# Substitutions in a minibinder against an N-acetyltransferase

The target was an N-acetyltransferase.

Target sequence: METAIRQYTEKDLAAVTKIWNEVVAEGNAFPQDTPFTPEEARAFFASQTFTGVAESGGRIVGFYILHPNNAGHCAHIANASYGVSSEARGTGMGERLVRHSLEMCRKHGFVGLQFNAVVSSNTAAIRLYEKLGFVRIGTAKNGYRFKDGHYEDLFLFNKPLI

Starting binder sequence: SEPVSLKMAEGGLRVARREAKKVNSGEVERKIEKLEELPKRGAAQREFIAQFQDILVLINRLLQ

The predicted pose of the binder on its target:
Amino acid sequence: METAIRQYTEKDLAAVTKIWNEVVAEGNAFPQDTPFTPEEARAFFASQTFTGVAESGGRIVGFYILHPNNAGHCAHIANASYGVSSEARGTGMGERLVRHSLEMCRKHGFVGLQFNAVVSSNTAAIRLYEKLGFVRIGTAKNGYRFKDGHYEDLFLFNKPLI
Amino acid sequence: SEPVSLKMAEGGLRVARREAKKVNSGEVERKIEKLEELPKRGAAQREFIAQFQDILVLINRLLQ
């Protein structure tokens, strides 16, 4: 089946929220540790500069959010978070979402894309970001605490778009 | 210009209050107080969403 990435609309709320909450429950990627209620998710996704969804065979299998990384004089650099349903992992969906978000960064006038919380053990994401031209610009030592209490570092990645 | 729905306002305020605890900022608290007043005065949903986005971006800045 072909997969398309398109703009999120309200009809996607339940499916995107399910994937978001799946990632939160895994507790190994997103900094957020509290699942969304439907109304919290509606407000949160509506507040993004852009929310993209990946649709395969009529099902939503992934999403991303795009927003300024910082405020004011620094608002021209974007930040993004990506979620892939457990059923669609290992299919190249993560790369497609990142590539689409880079296109949307340009369309929305962002001149760079930065990640602040890439868990150091996520070797697949790290390889992908390096493949796509992101540069690791820093390390937050012990920046992520897992549910069992152990720590891992968070990597910061940046890709200039001009 | 639809007024912000009770459900949108409740959801957004819950997220904003939860995130605000991470930064201990008087500016964030003041912005949340303003956000809380928008549904009470019948403000448009787009106004609520814009102010909610501003709060989230400010919190993200302060966490960096």

All structures and effects on binding were predicted computationally rather than measured.

## 1. G11Y

With G11Y, the modelled complex seemed far more loosely bound than the starting design. Gly11, in binder helix 1, had lightly brushed target Glu39, Glu40 and Ala43, whereas the mutant could not be placed reliably. Glycine probably allowed a close approach to the target helix that left no room for an aromatic ring.

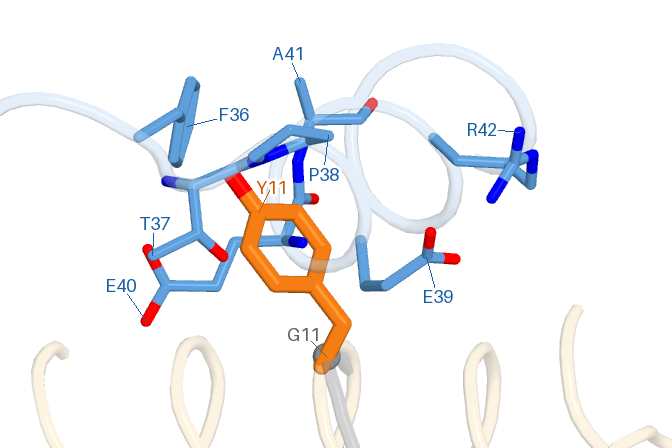
G11Y overlaid on the earlier pose near target Glu39 and Glu40, with the old side chain gray, the new one orange and target residues blue. Throughout, dashed lines are the polar contacts of just the one model drawn; a bond that most other predictions lack is treated as absent in the text.

## 2. F52L

As for F52L, the binder was predicted to bind much worse. Phe52, in binder helix 3, had rested against target Ala43 and Ser47, and no dependable binding arrangement emerged with leucine. Hydrophobicity alone was apparently insufficient, perhaps because the broad ring covered these small residues more fully.

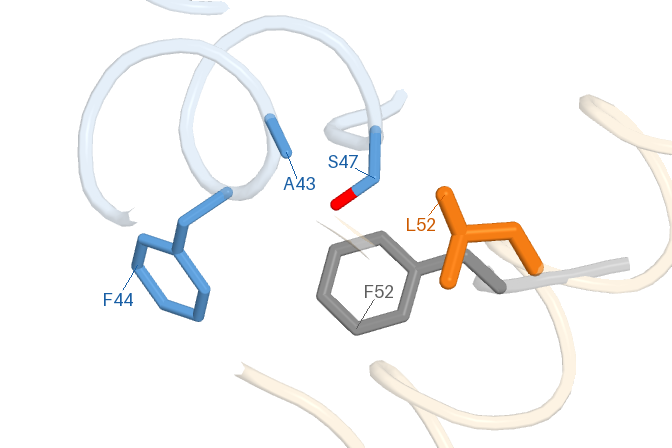
F52L beside target Ala43, Phe44 and Ser47.

## 3. L56N

The helix 3 substitution L56N greatly strengthened predicted binding, and this mutant became the running best. Binder Leu56 had packed against target Phe44, while Asn56 only grazed Phe44 and Ser47. Binder Phe52, however, gained a contact with Phe44. The smaller, polar side chain may have let the neighboring ring settle more closely onto the target.

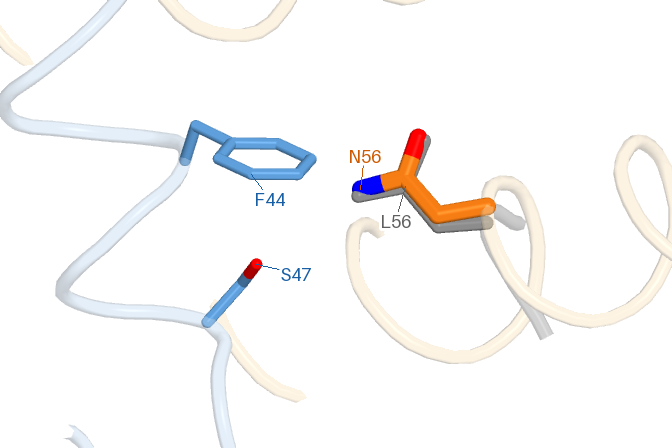
L56N beside target Phe44 and Ser47.

## 4. R61F

Relative to the running best, R61F sharply reduced computed binding. Arg61, in binder helix 3, had lain against target Asn70 and hydrogen-bonded to it; with phenylalanine, the binder's position became uncertain. Either the lost hydrogen bond or the fit of a rigid ring against this polar loop could have mattered, and this mutant alone did not distinguish them.

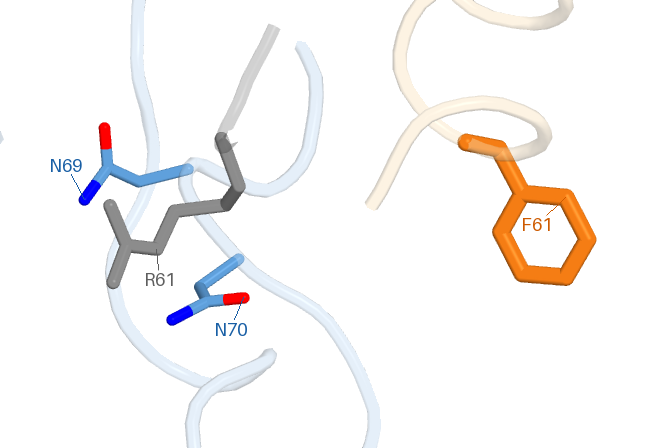
R61F overlaid on the earlier pose near target Asn69 and Asn70.

## 5. K22T

Mutant K22T showed a large loss in predicted affinity. Lys22, in binder helix 1, had formed a salt bridge with Asp33 in a target loop, whereas Thr22 made no consistent contact. Short and neutral, threonine presumably lacked both the reach and the charge for this pairing.

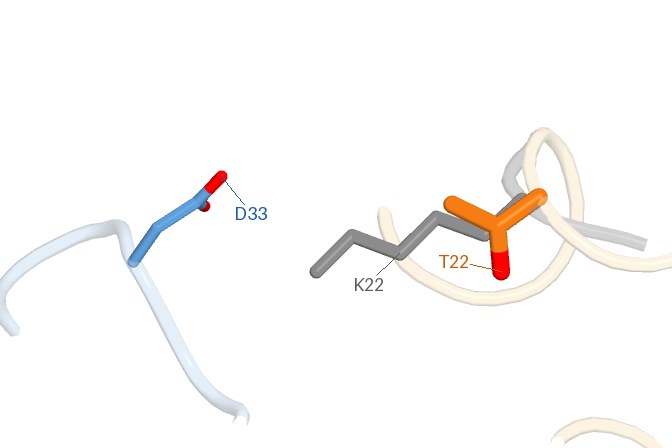
K22T beside target Asp33.

## 6. Q53T

With Q53T, the complex was expected to be much more loosely bound. Gln53, in binder helix 3, had packed against target Ser47 and hydrogen-bonded to its backbone and to Thr49. The mutant gave no trustworthy placement. Although polar, threonine is shorter and branched near the backbone, and probably could not span these partners.

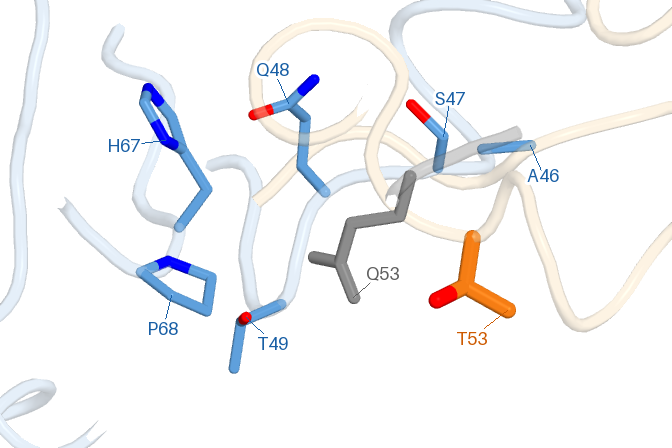
Q53T overlaid on the earlier pose near target Ser47 and Thr49.

## 7. R14L, R61K and Q64E

Carrying R14L, R61K and Q64E, the binder ended up binding far worse in the prediction. Binder Arg14 had formed a salt bridge from helix 1 to target Glu40, Arg61 had hydrogen-bonded to target Asn70, and the terminal Gln64 had touched target Asn116. The new contacts could not be assigned reliably. Loss of the salt bridge was a plausible cause, but no substitution was isolated.

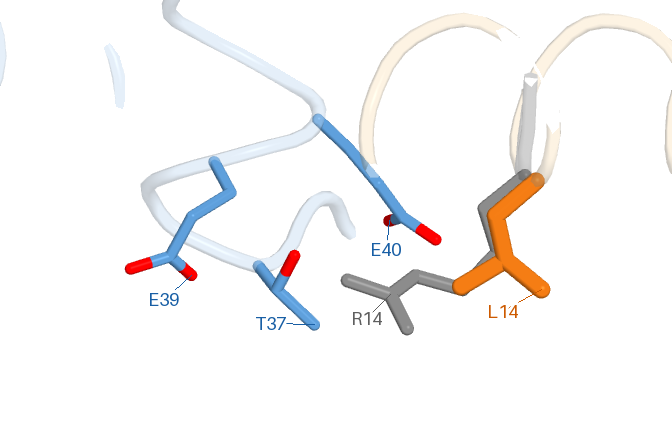
R14L overlaid on the earlier pose near target Thr37, Glu39 and Glu40.

## 8. R14N, R61Y and Q64S

The combination of R14N, R61Y and Q64S severely weakened modelled binding. The former contacts with target Glu40, Asn70 and Asn116 gave way to an ill-defined complex. Asparagine kept binder position 14 polar but could not supply arginine's charge, while tyrosine put a ring at position 61. Any of the three substitutions could have contributed.

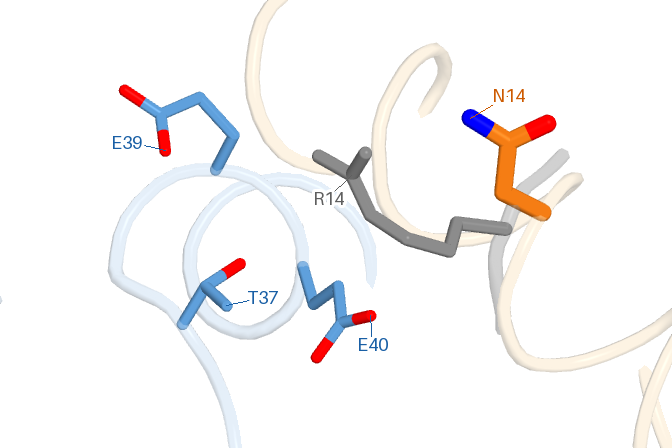
R14N overlaid on the earlier pose near target Thr37, Glu39 and Glu40.

## 9. R61Y

On its own, R61Y greatly reduced predicted binding relative to the running best. Binder Arg61 had engaged target Asn70, but the tyrosine mutant had no reliable orientation. This substitution could thus account for the preceding loss, without showing that its companions were harmless. Together with R61F, it suggested that the loop accommodated rings poorly here, even one able to hydrogen-bond.

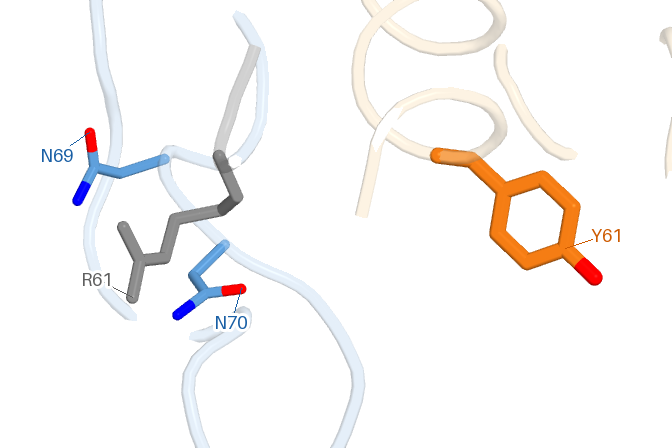
R61Y overlaid on the earlier pose near target Asn69 and Asn70.

## 10. R61A

Mutant R61A gave a gain in computed affinity, and the substitution joined L56N in the running best. Binder Ala61 only brushed target Asn70, giving up arginine's packing and hydrogen bond. That bond was evidently dispensable, so the aromatic mutants more likely suffered from rigid bulk. Alanine may also have helped through its strong preference for helices.

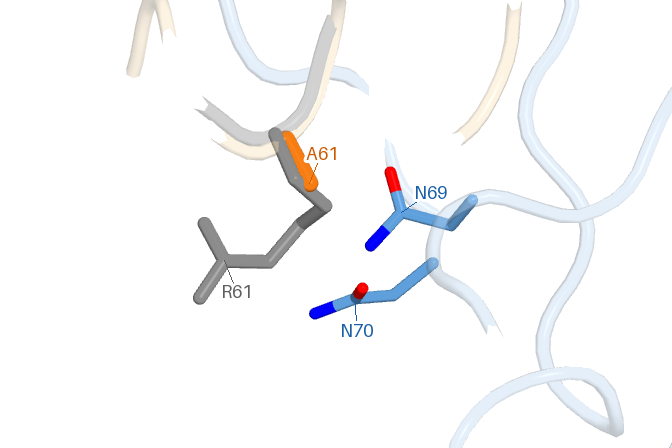
R61A beside target Asn69 and Asn70.

## 11. L58T

With L58T, the modelled complex seemed about as tightly bound as before, and leucine was retained. Leu58, in binder helix 3, had made no persistent contact, and Thr58 only skimmed target Ala71. The position appeared too peripheral for this exchange to matter.

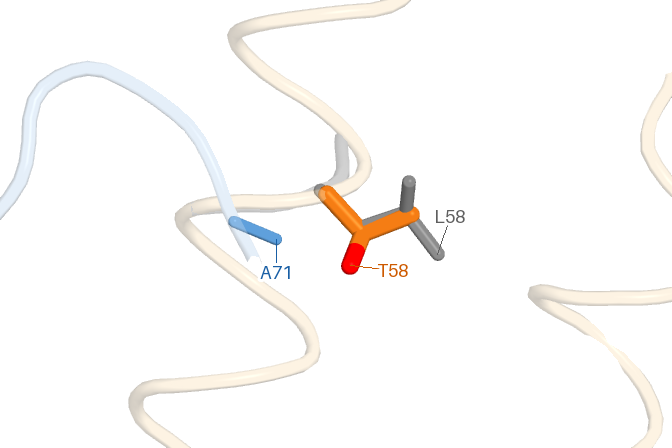
L58T beside target Ala71.

## 12. K7D, P39K and I49L

As for K7D, P39K and I49L, the binder was predicted to bind better, and all three were carried forward. In helix 1, binder Lys7 had lain against target Glu39; Asp7 kept that contact, despite the like charges, and added a salt bridge to target Arg42. In helix 3, binder Leu49 preserved isoleucine's contacts with target Ala46 and Ser47 and also reached Ala43. Binder position 39, in helix 2, had no lasting target contact as either proline or lysine. The new salt bridge and wider packing were both plausible contributors, but the three effects could not be separated.

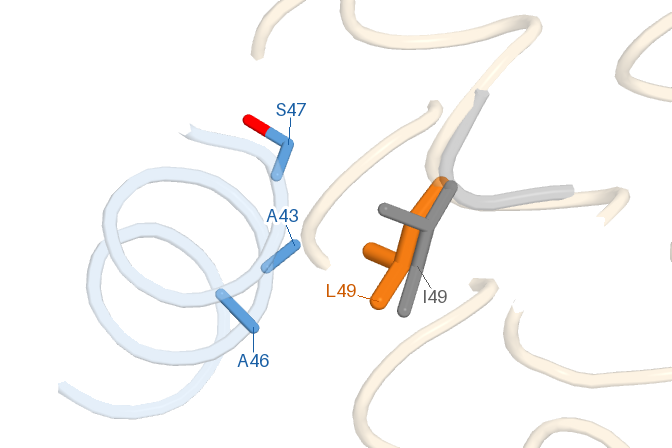
I49L beside target Ala43, Ala46 and Ser47.

## 13. D7E

The conservative substitution D7E left predicted binding essentially as it was, and aspartate stayed. Like Asp7, binder Glu7 paired with target Arg42 while lying against the similarly charged Glu39. The site apparently accepted either length of acidic side chain.

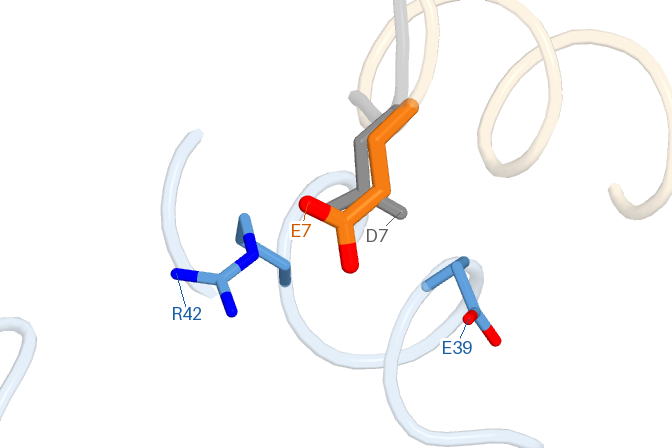
D7E beside target Glu39 and Arg42.

## 14. L49K

Relative to the running best, L49K steeply reduced computed binding. Binder Leu49 had covered target Ala43, Ala46 and Ser47, whereas Lys49 contacted only Ala46. A flexible, charged side chain was probably a poor match for this small, largely nonpolar patch.

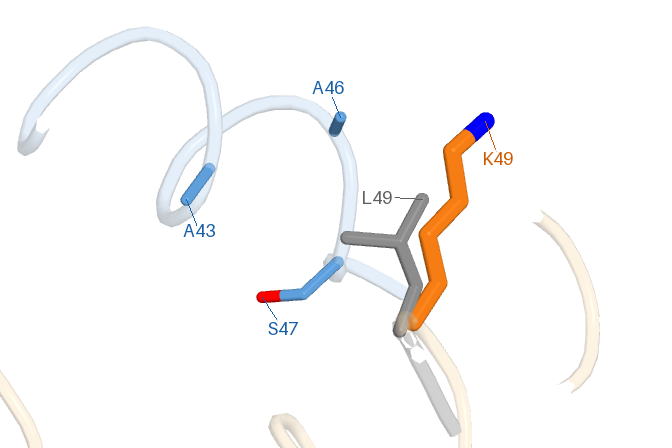
L49K beside target Ala43, Ala46 and Ser47.

## 15. Q64R

Mutant Q64R showed no appreciable change in predicted affinity and was not kept. Binder Gln64 had packed against target Asn116 and hydrogen-bonded to it. Arg64 retained the packing but lost that bond, instead contacting target Asn69 and hydrogen-bonding to its side chain and backbone. The new interactions may simply have offset the lost one and the cost of ordering a flexible terminus.

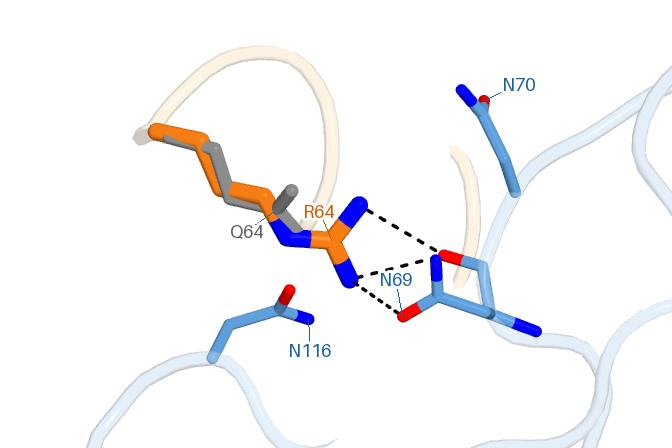
Q64R beside target Asn69, Asn70 and Asn116.

## 16. Q53R

With Q53R, the modelled complex seemed just about as tightly bound, and glutamine remained. Binder Arg53 still rested against target Ser47 but lacked glutamine's hydrogen bonds to the Ser47 backbone and Thr49. Set beside Q53T, this suggested that a long side chain, unbranched near the backbone, mattered more than those particular bonds.

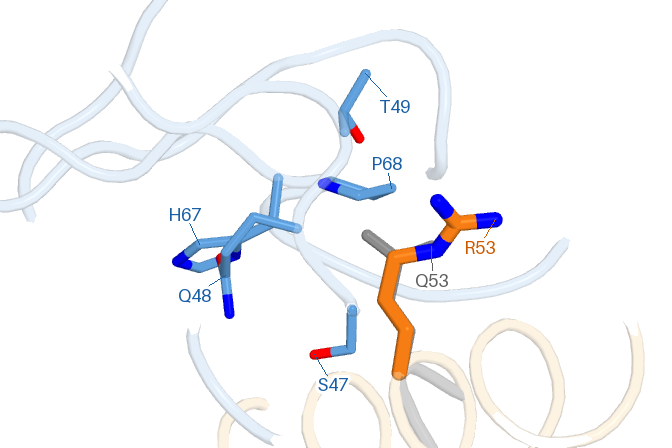
Q53R beside target Ser47, Gln48, Thr49, His67 and Pro68.

## Final design and target preferences

The overall best design carried K7D, P39K, I49L, L56N and R61A. It was predicted to bind far better than the start, with a confidently modelled interface.

Final binder sequence: SEPVSLDMAEGGLRVARREAKKVNSGEVERKIEKLEELKKRGAAQREFLAQFQDINVLINALLQ

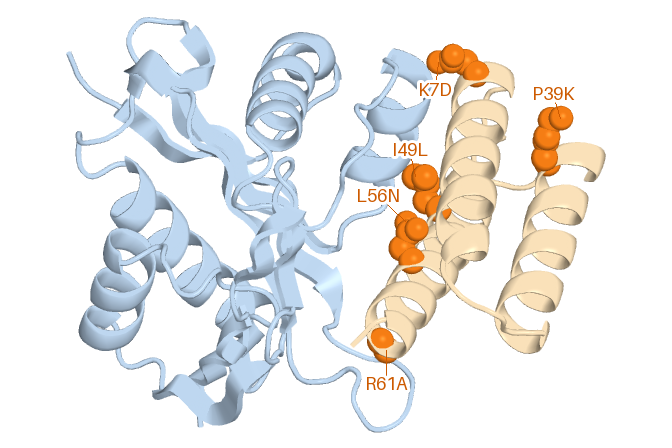
The final complex, with the target pale blue, the binder pale orange and side chains that differ from the start as orange spheres.

The predictions favored a binder that laid helices 1 and 3 against the target helix spanning Glu39 to Ser47 and its neighboring loops. In helix 1, they favored positive side chains facing target acids: Arg14 and Arg18 at Glu40, and Lys22 at Asp33, although only Lys22 was tested alone. Binder Met8 and Val15 supplied packing but were never varied. Glycine suited position 11, and either acid at position 7 could pair with target Arg42.

In helix 3, the predictions favored nonpolar Leu49 and aromatic Phe52 over target Ala43 and its neighbors, a long polar residue at 53, and asparagine rather than leucine at 56. Binder Val57, also unvaried, packed against target Pro68, Asn70 and Ala71, with a small alanine preferred at 61 nearby. Either glutamine or arginine served at terminal position 64. The predictions argued against tyrosine at 11, aromatic rings at 61, lysine at 49, leucine at 52, and threonine in place of the long side chains at 22 and 53.